# Swapping side chains on a minibinder for a Rhodobacterales protein

The target is a virulence factor domain-containing protein from Rhodobacterales, and the sequence used here may be just one domain of it. Its binding site spans a helical surface and the neighboring strands and loops, mixing hydrophobic side chains with charges of both signs.

Target sequence: MSDLTLLCWRDIPAQIIVGKGRKAIKIQLSDKFEKAIDRCAMKANLKDSDSYLGEWKKLVFKHSESTDKEAAEKESDRLEQKFDAKTLKLYVDNDGWTPIQFK

The starting binder has 74 residues in three helices: GEEEDEEEEEEFRELLRELKKLVKRYRYLKRKKDRRLARKALKAIRKVVRKGISYFDDPEDVIERLRRFIRRIQ

Backbone model:
């Protein structure tokens, strides 16, 4: 049982990391996530690059999959399906935070 | 090992050099009140930052190192 880490900007995920170090399995989510984050950063009128950097966070979970690769791929599929274009627009409209209707 | 750590540090230094150039470009464009080009420069900065965060082994360390660097050159 290894750690599965989501690297997020506010509540928008960007990367999945399973395991540790150079051997960790990493999946960069599709470009729609990066584009959503960029829109939020522009809208938030962040005054400098330090403020932008300060919004990155990690969420750490334990996974029970057979392999780290399977865990990473399963989480990637889940996130890609959850964050369709409509959902990402709702996150962007809520400044990158989880909209209340999903809480 | 030690050789891989040295290579990774050189790659990080190169990322910082690229970032410094973009920050200087951004500040120049802001001073000239060229809002469109300043936004493009800021977008390029964010892209370089995302590249660094995703590429290196420890994103929290990378973020903290990048924040210290940005604060120093501002």

Every structure and binding outcome here is computed, and none has been checked by experiment.

At the start, the binder's second and third helices lie against the target's Tyr52, Leu53 and Trp56. Around them, binder arginines pair with the target's Glu34, Asp38 and Asp50, while acidic binder residues meet its Arg22 and Lys58. Each design makes swaps in the running best, which is initially this starting binder.

Design 1. Following Glu4 to Asp, Arg46 to Val, Arg50 to Asn and Ser54 to Thr, the binder is predicted to bind much more weakly. Both arginines formed salt bridges with the target's Asp38, and Arg50 also paired with its Glu34. Val46 only touches the target's Tyr52, and Asn50 offers neutral hydrogen bonds to Glu34 and Tyr52. Leaving the acidic patch without these partners is a plausible cost, though four swaps share the result.

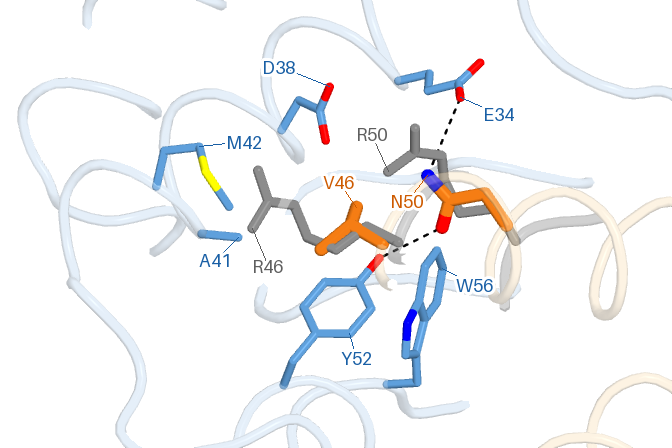
Arg50 to Asn and Arg46 to Val near the target's Glu34, Asp38 and Tyr52, with old side chains gray, new ones orange and target residues blue. Throughout, dashed lines are the polar contacts of just the one model drawn; the text follows the consensus of the predictions, so the two can differ.

Design 2. With Arg67 to Leu, the binder is expected to hold the target far less firmly. On the third helix, Arg67 paired with the target's Asp50 and rested against its Leu53. Leucine cannot replace the charge, which may be why the model no longer settles on a reliable binding position.

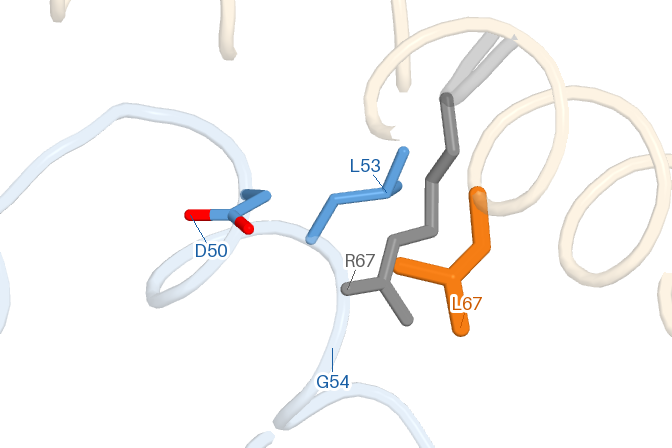
Arg67 to Leu beside the target's Asp50 and Leu53.

Design 3. Next come Glu8 to Asn, Pro59 to Leu and Gln74 to Ser, giving a looser predicted binder than the running best. Asn8 reduces a salt bridge with the target's Arg22 to a hydrogen bond. Position 59, early in the third helix, leaves the target's Leu7 and Ile17 for its Trp56, Lys57 and Lys58. The binder shifts, and its Arg50 loses the bridge to the target's Asp38, so the cause is hard to assign.

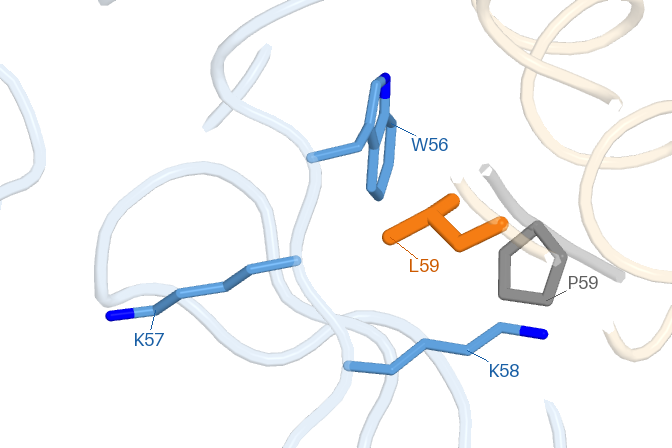
Pro59 to Leu by the target's Trp56, Lys57 and Lys58, with the old binder laid onto the new pose.

Design 4. According to the model, Glu60 to Gln, Arg67 to Leu and Arg71 to Phe likely diminish binding greatly. These swaps remove the third helix's salt bridges, one to the target's Lys58 and two to its Asp50, and no dependable pose emerges. Leu67 did as much alone, so we learn little about the other two.

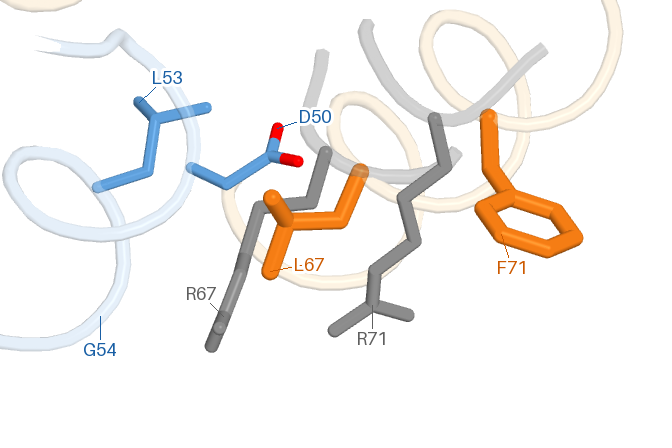
Arg67 to Leu and Arg71 to Phe near the target's Asp50 and Leu53.

Design 5. The Phe56 to Met variant shows much poorer predicted binding. This residue sits in the loop between the second and third helices, and its backbone hydrogen bond to the target's Lys26 survives the swap. The contacts do not explain the loss, though the ring might help shape the loop.

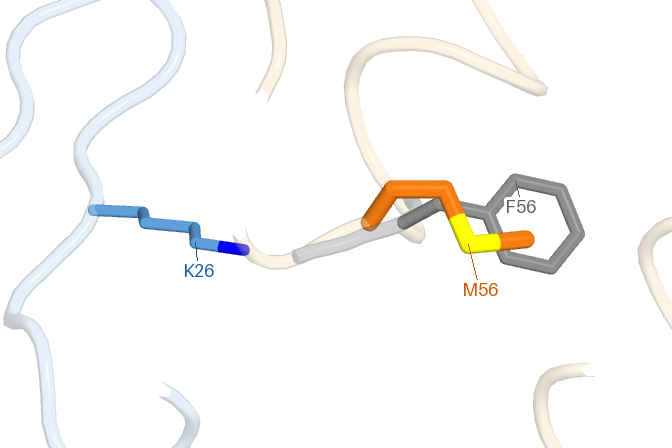
Phe56 to Met next to the target's Lys26.

Design 6. After Ser54 to Asp, Arg67 to Leu and Arg71 to Gln, modelled binding is far weaker. Asp54 hydrogen bonds to the target's Gln15 and Lys26, but both bridges to its Asp50 are gone. The binder docks differently, with Leu67 against the target's Trp56 and Lys57, suggesting that the arginines help position the third helix.

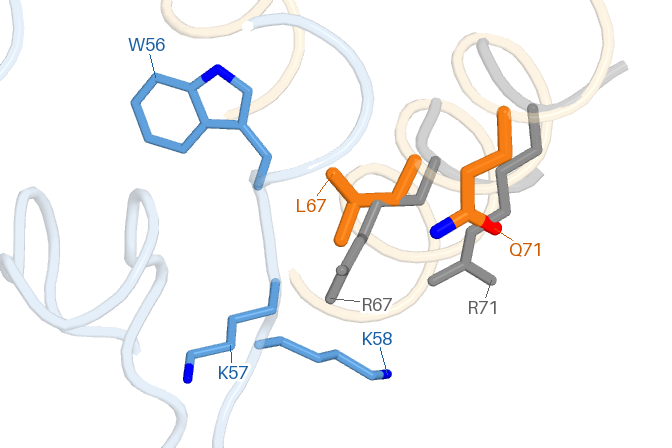
Arg67 to Leu and Arg71 to Gln, with the target's Trp56, Lys57 and Lys58 and the old binder laid onto the new pose.

Design 7. With Lys51 to Arg and Glu60 to Asp, the binder is predicted to hold the target more firmly. Position 51 has no lasting contact either way, and the shorter Asp60 keeps the bridge to the target's Lys58. Nearby, the binder's Ser54 and Tyr55 gain backbone hydrogen bonds to the target's Lys26, while its Pro59 loses some packing. A better seated loop may be the reason. Both swaps enter the running best.

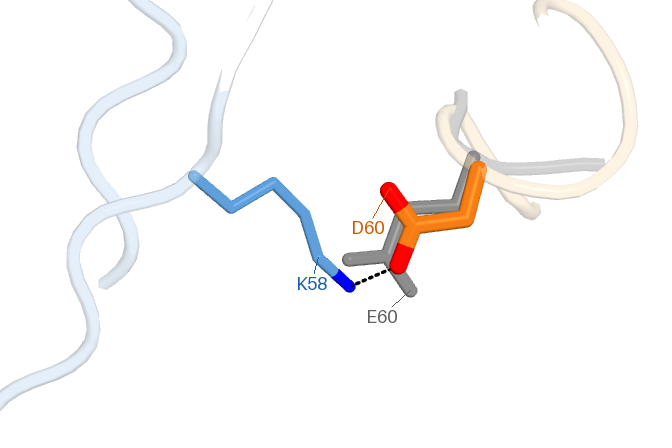
Glu60 to Asp beside the target's Lys58.

Design 8. Here the swap is Ser54 to Leu, and the result is a tighter predicted binder than the running best. At the end of the second helix, serine hydrogen bonded to the target's Gln15, Lys26 and Gln28. Leucine retains the backbone bonds to the first two and adds packing against Leu7, Gln15 and Gln28. The larger, nonpolar side chain probably covers strand surface that serine left open. Leu54 is carried forward.

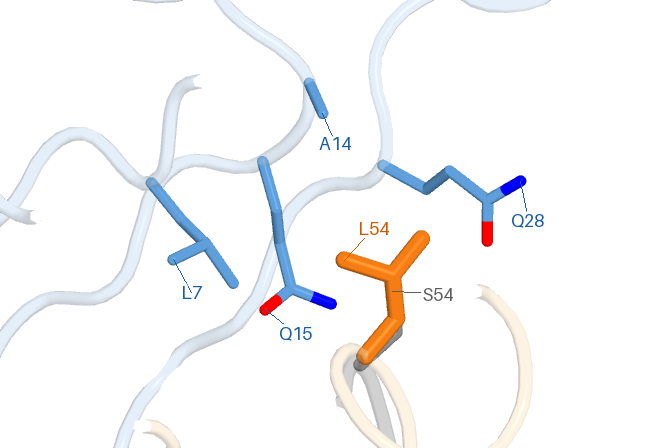
Ser54 to Leu among the target's Leu7, Ala14, Gln15 and Gln28.

Design 9. From what the model says, Lys43 to Arg, Ile45 to Ser and Arg46 to Phe likely enhance binding. Positions 43 and 46 both give up bridges to the target's Asp38. In return, Phe46 nestles among its Ala41, Met42, Ser49 and Tyr52, Arg43 leans on Met42, and Ser45 hydrogen bonds to Ser49. A ring seems well suited to this largely nonpolar patch, although no swap is isolated. All three join the running best.

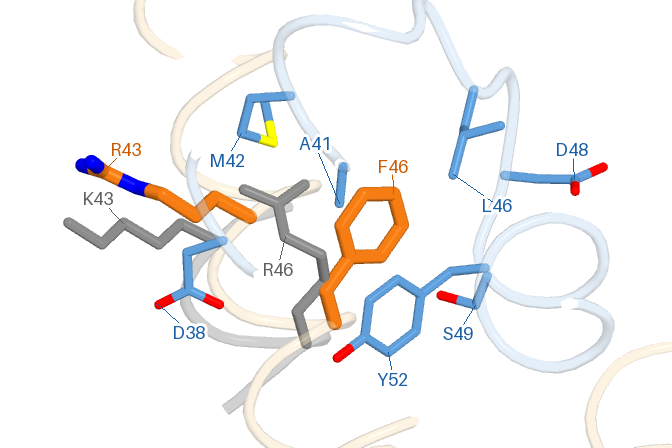
Arg46 to Phe and Lys43 to Arg around the target's Asp38, Ala41, Met42, Ser49 and Tyr52.

Design 10. The Lys30 to Arg variant shows essentially unchanged predicted binding. This first-helix position goes from no persistent contact to merely grazing the target's Lys47, and the swap is not kept.

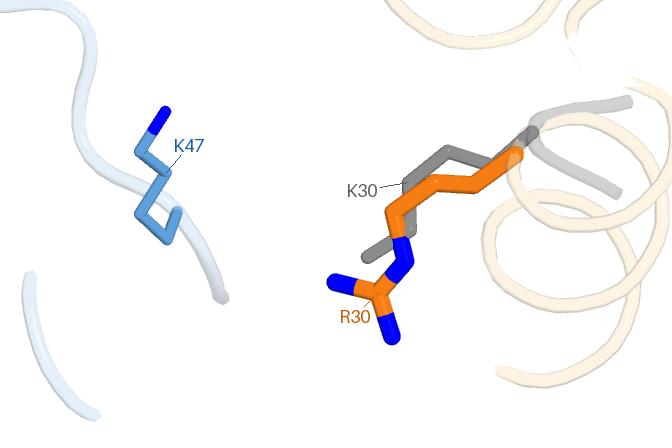
Lys30 to Arg near the target's Lys47.

Design 11. Following Glu8 to Asp, the binder is expected to bind about as strongly as before. Either acid reaches the target's Arg22 from the first helix, so side-chain length appears to matter little here. Glu8 stays.

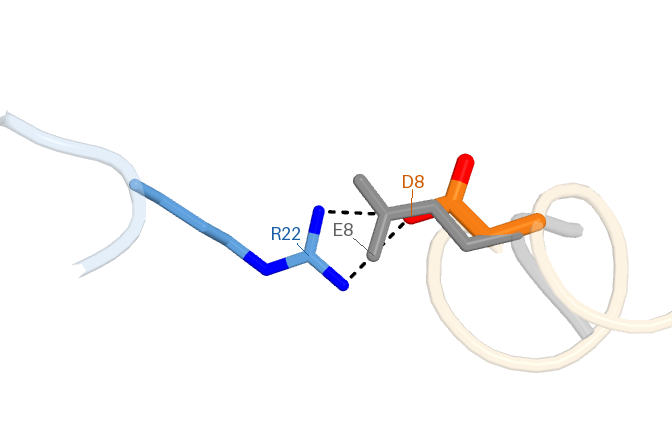
Glu8 to Asp beside the target's Arg22.

Design 12. With Glu8 to Tyr, Arg39 to Val, Leu54 to Gln and Ile63 to Leu, the modelled binder holds the target much less firmly. Tyr8 touches the target's Arg22 without a salt bridge, and Val39 cannot hydrogen bond to its Met42 backbone. Gln54 abandons leucine's contacts with the target's Leu7, Ala14, Gln15 and Trp56, while position 63 moves off its Leu53. The binder adopts another pose, perhaps because several anchors go at once.

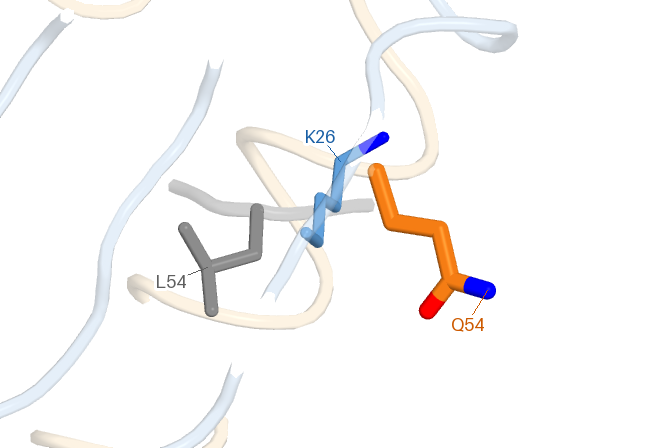
Leu54 to Gln near the target's Lys26, with the old binder laid onto the new pose.

Design 13. The swaps under test are Ser45 to Leu and Phe46 to Val, and they give a far looser predicted binder. Leu45 loses the hydrogen bond to the target's Ser49. Val46 still touches the target's Ala41 and Tyr52 but falls short of Met42 and Ser49. As in design 1, valine may be too small for this spot, though it is never tested alone.

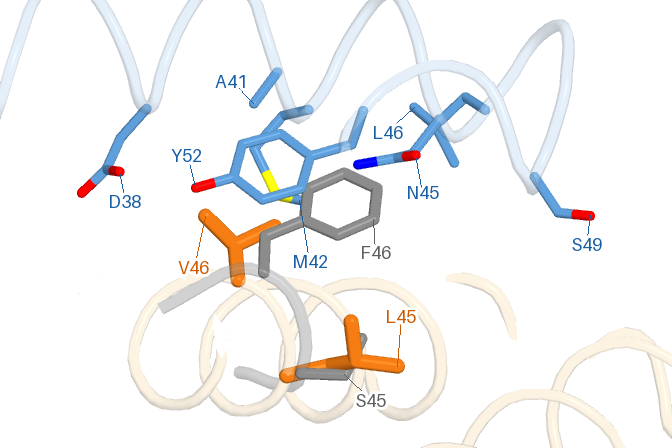
Phe46 to Val and Ser45 to Leu by the target's Ala41, Met42, Ser49 and Tyr52.

Design 14. The model suggests that Leu54 to Arg and Asp57 to Lys have little net effect on binding. Arg54 gives up leucine's packing but lies along the target's Gln28 and forms a salt bridge with its Glu34. Lys57 brings a positive charge close to the target's Arg22, which loses its bridge to the binder's Glu8. Gains and losses may cancel, and neither swap is kept.

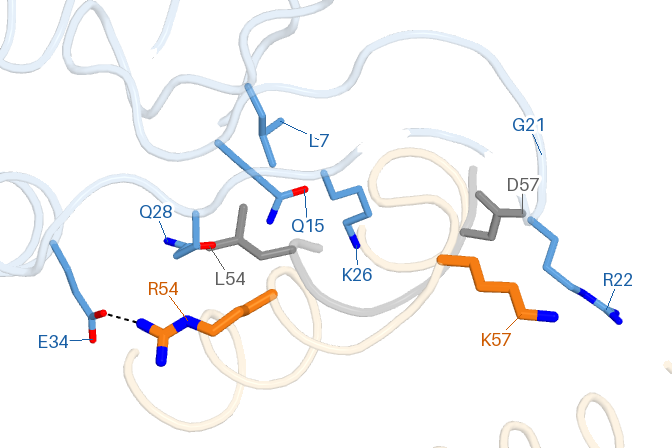
Leu54 to Arg and Asp57 to Lys near the target's Arg22, Lys26, Gln28 and Glu34.

Design 15. The variant with Val23 to His, Leu54 to Ser and Ile70 to Asn shows much poorer computed binding. Ser54 keeps a backbone bond to the target's Gln15 but sheds the packing, reversing design 8. Asn70 only skims the target's Ser49 and Asp50, where isoleucine sat snugly, and His23 makes no stable contact. Thinner packing in two places is the likely cause.

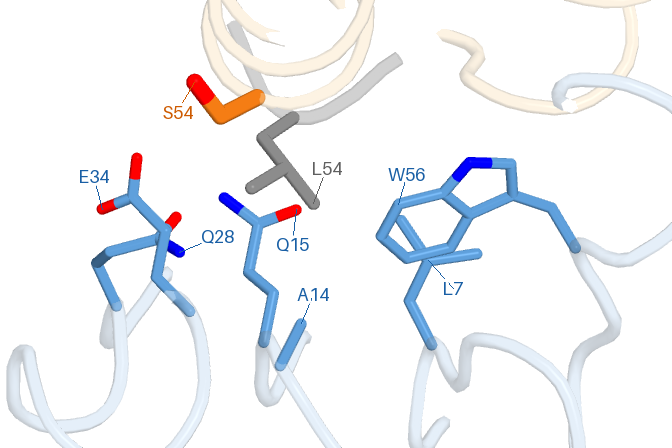
Leu54 to Ser with the target's Leu7, Ala14, Gln15 and Trp56.

Design 16. Following Phe56 to Met, Asp57 to Glu and Pro59 to Phe, predicted binding is about as strong as before. Glu57 reaches the target's Arg22 for a salt bridge, and Phe59 adds its Trp56, Lys57 and Lys58 to proline's contact with Leu7. These gains may offset a cost from Met56, which hurt in design 5, or Met56 may be tolerated in this setting. The running best stands.

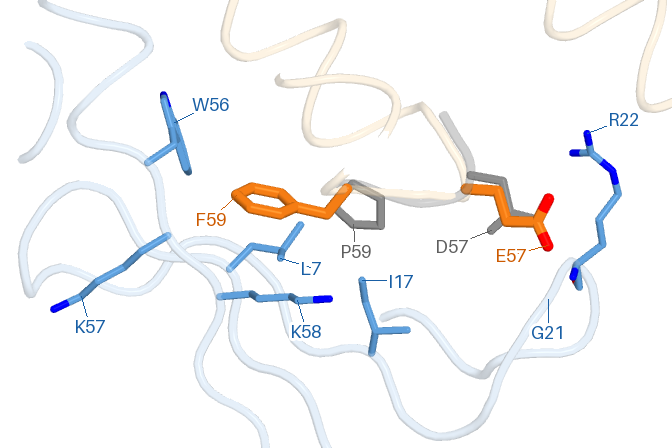
Pro59 to Phe and Asp57 to Glu near the target's Leu7, Arg22, Trp56, Lys57 and Lys58.

Design 17. With Ile63 to Val, the binder is expected to hold the target just about as firmly. Both side chains meet the target's Leu53 from the third helix, so isoleucine's extra carbon seems dispensable. Ile63 remains in the running best.

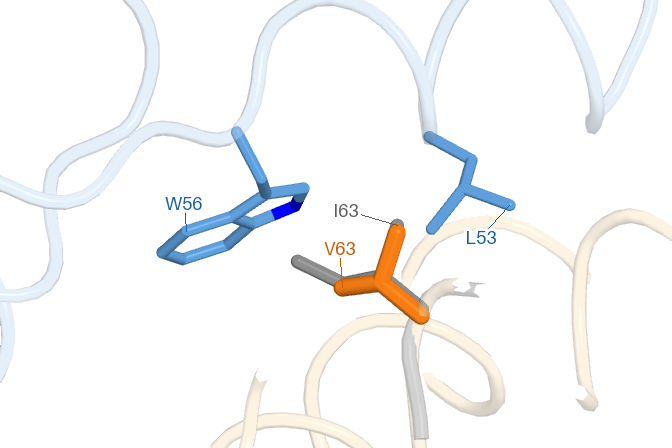
Ile63 to Val by the target's Leu53 and Trp56.

Design 18. This design pairs Ser45 to Lys with Phe56 to Leu, and is a much looser binder in the prediction. Lys45 hydrogen bonds to the target's Ser49 and the backbone of its Lys47, but the binder's Tyr26 loses its own bond to that backbone, and its Lys30 ends up near Lys47's like charge. Leu56, like phenylalanine, hardly meets the target. Crowded positive charge, an altered loop or both could be responsible.

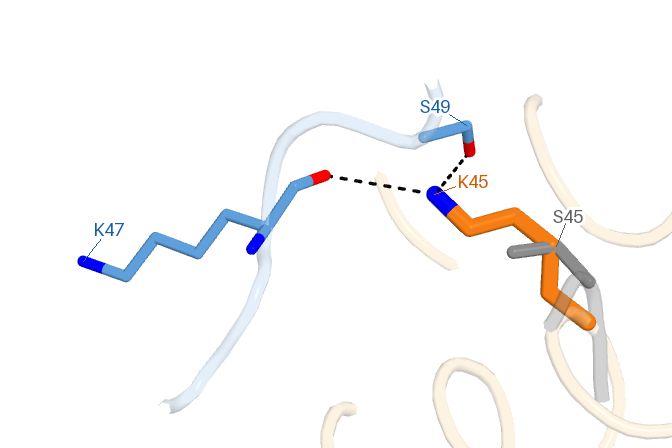
Ser45 to Lys beside the target's Lys47 and Ser49.

Design 19. From what the model says, Glu2 to Pro, Val23 to Ile, Pro59 to Tyr and Ile63 to Val likely enhance binding. Tyr59 lies against the target's Leu7, Trp56, Lys57 and Lys58 as Phe59 did, and also hydrogen bonds to the backbone of Trp56 and Lys57. Pro2 and Ile23 make little or no contact, and Val63 was neutral alone. Tyrosine is therefore the likeliest contributor, though it is not isolated. All four swaps are kept.

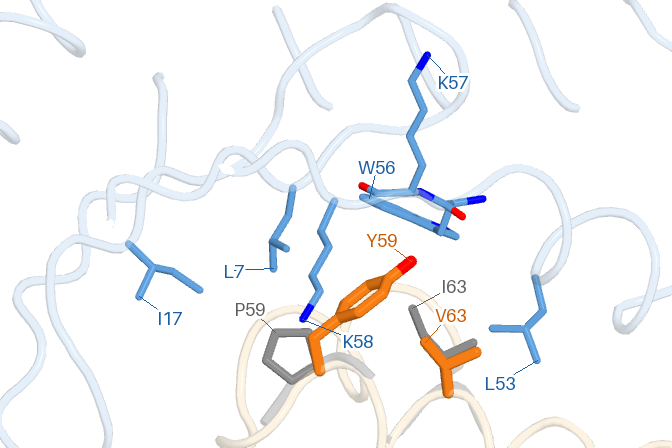
Pro59 to Tyr and Ile63 to Val by the target's Leu7, Leu53, Trp56, Lys57 and Lys58.

Design 19 is the best overall and also carries the swaps from designs 7, 8 and 9. It is predicted to bind far better than the starting binder, and the model is confident of its interface.

Final sequence: GPEEDEEEEEEFRELLRELKKLIKRYRYLKRKKDRRLARKALRASFKVVRRGILYFDDYDDVVERLRRFIRRIQ

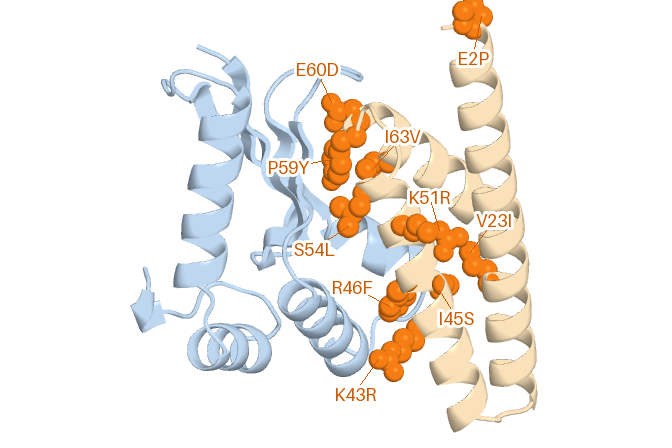
The final complex, with the target pale blue, the binder pale orange and side chains that differ from the start as orange spheres.

What does this target want? The predictions favor a hydrophobic center, with the binder's Val49, Ile53, Val63 and Leu66 covering the target's Tyr52, Leu53 and Trp56, and Ile70 alongside. Larger side chains extend that cover. The binder's Leu54 meets the target's Leu7 and Gln15, its Phe46 sits by Met42 and Tyr52, and its Tyr59 combines packing with hydrogen bonds to the target's backbone. Leucine at 54 has the cleanest evidence, although arginine there is tolerated in one combination.

Around the edge, the predictions favor complementary charges: binder acids at 4, 5 and 8 for the target's Arg22, at 57 for its Lys26 and at 60 for its Lys58. Binder arginines suit position 50, facing the target's Glu34 and Asp38, and position 71, facing its Asp50. The binder's small, polar Ser45 partners the target's Ser49.

The predictions argue against leucine at binder position 67, even though Arg67 is not among the final design's main contacts, and for caution in replacing Phe56. On weaker evidence from combined swaps, they also discourage valine at 46, leucine or lysine at 45, and short polar side chains at 54 and 70.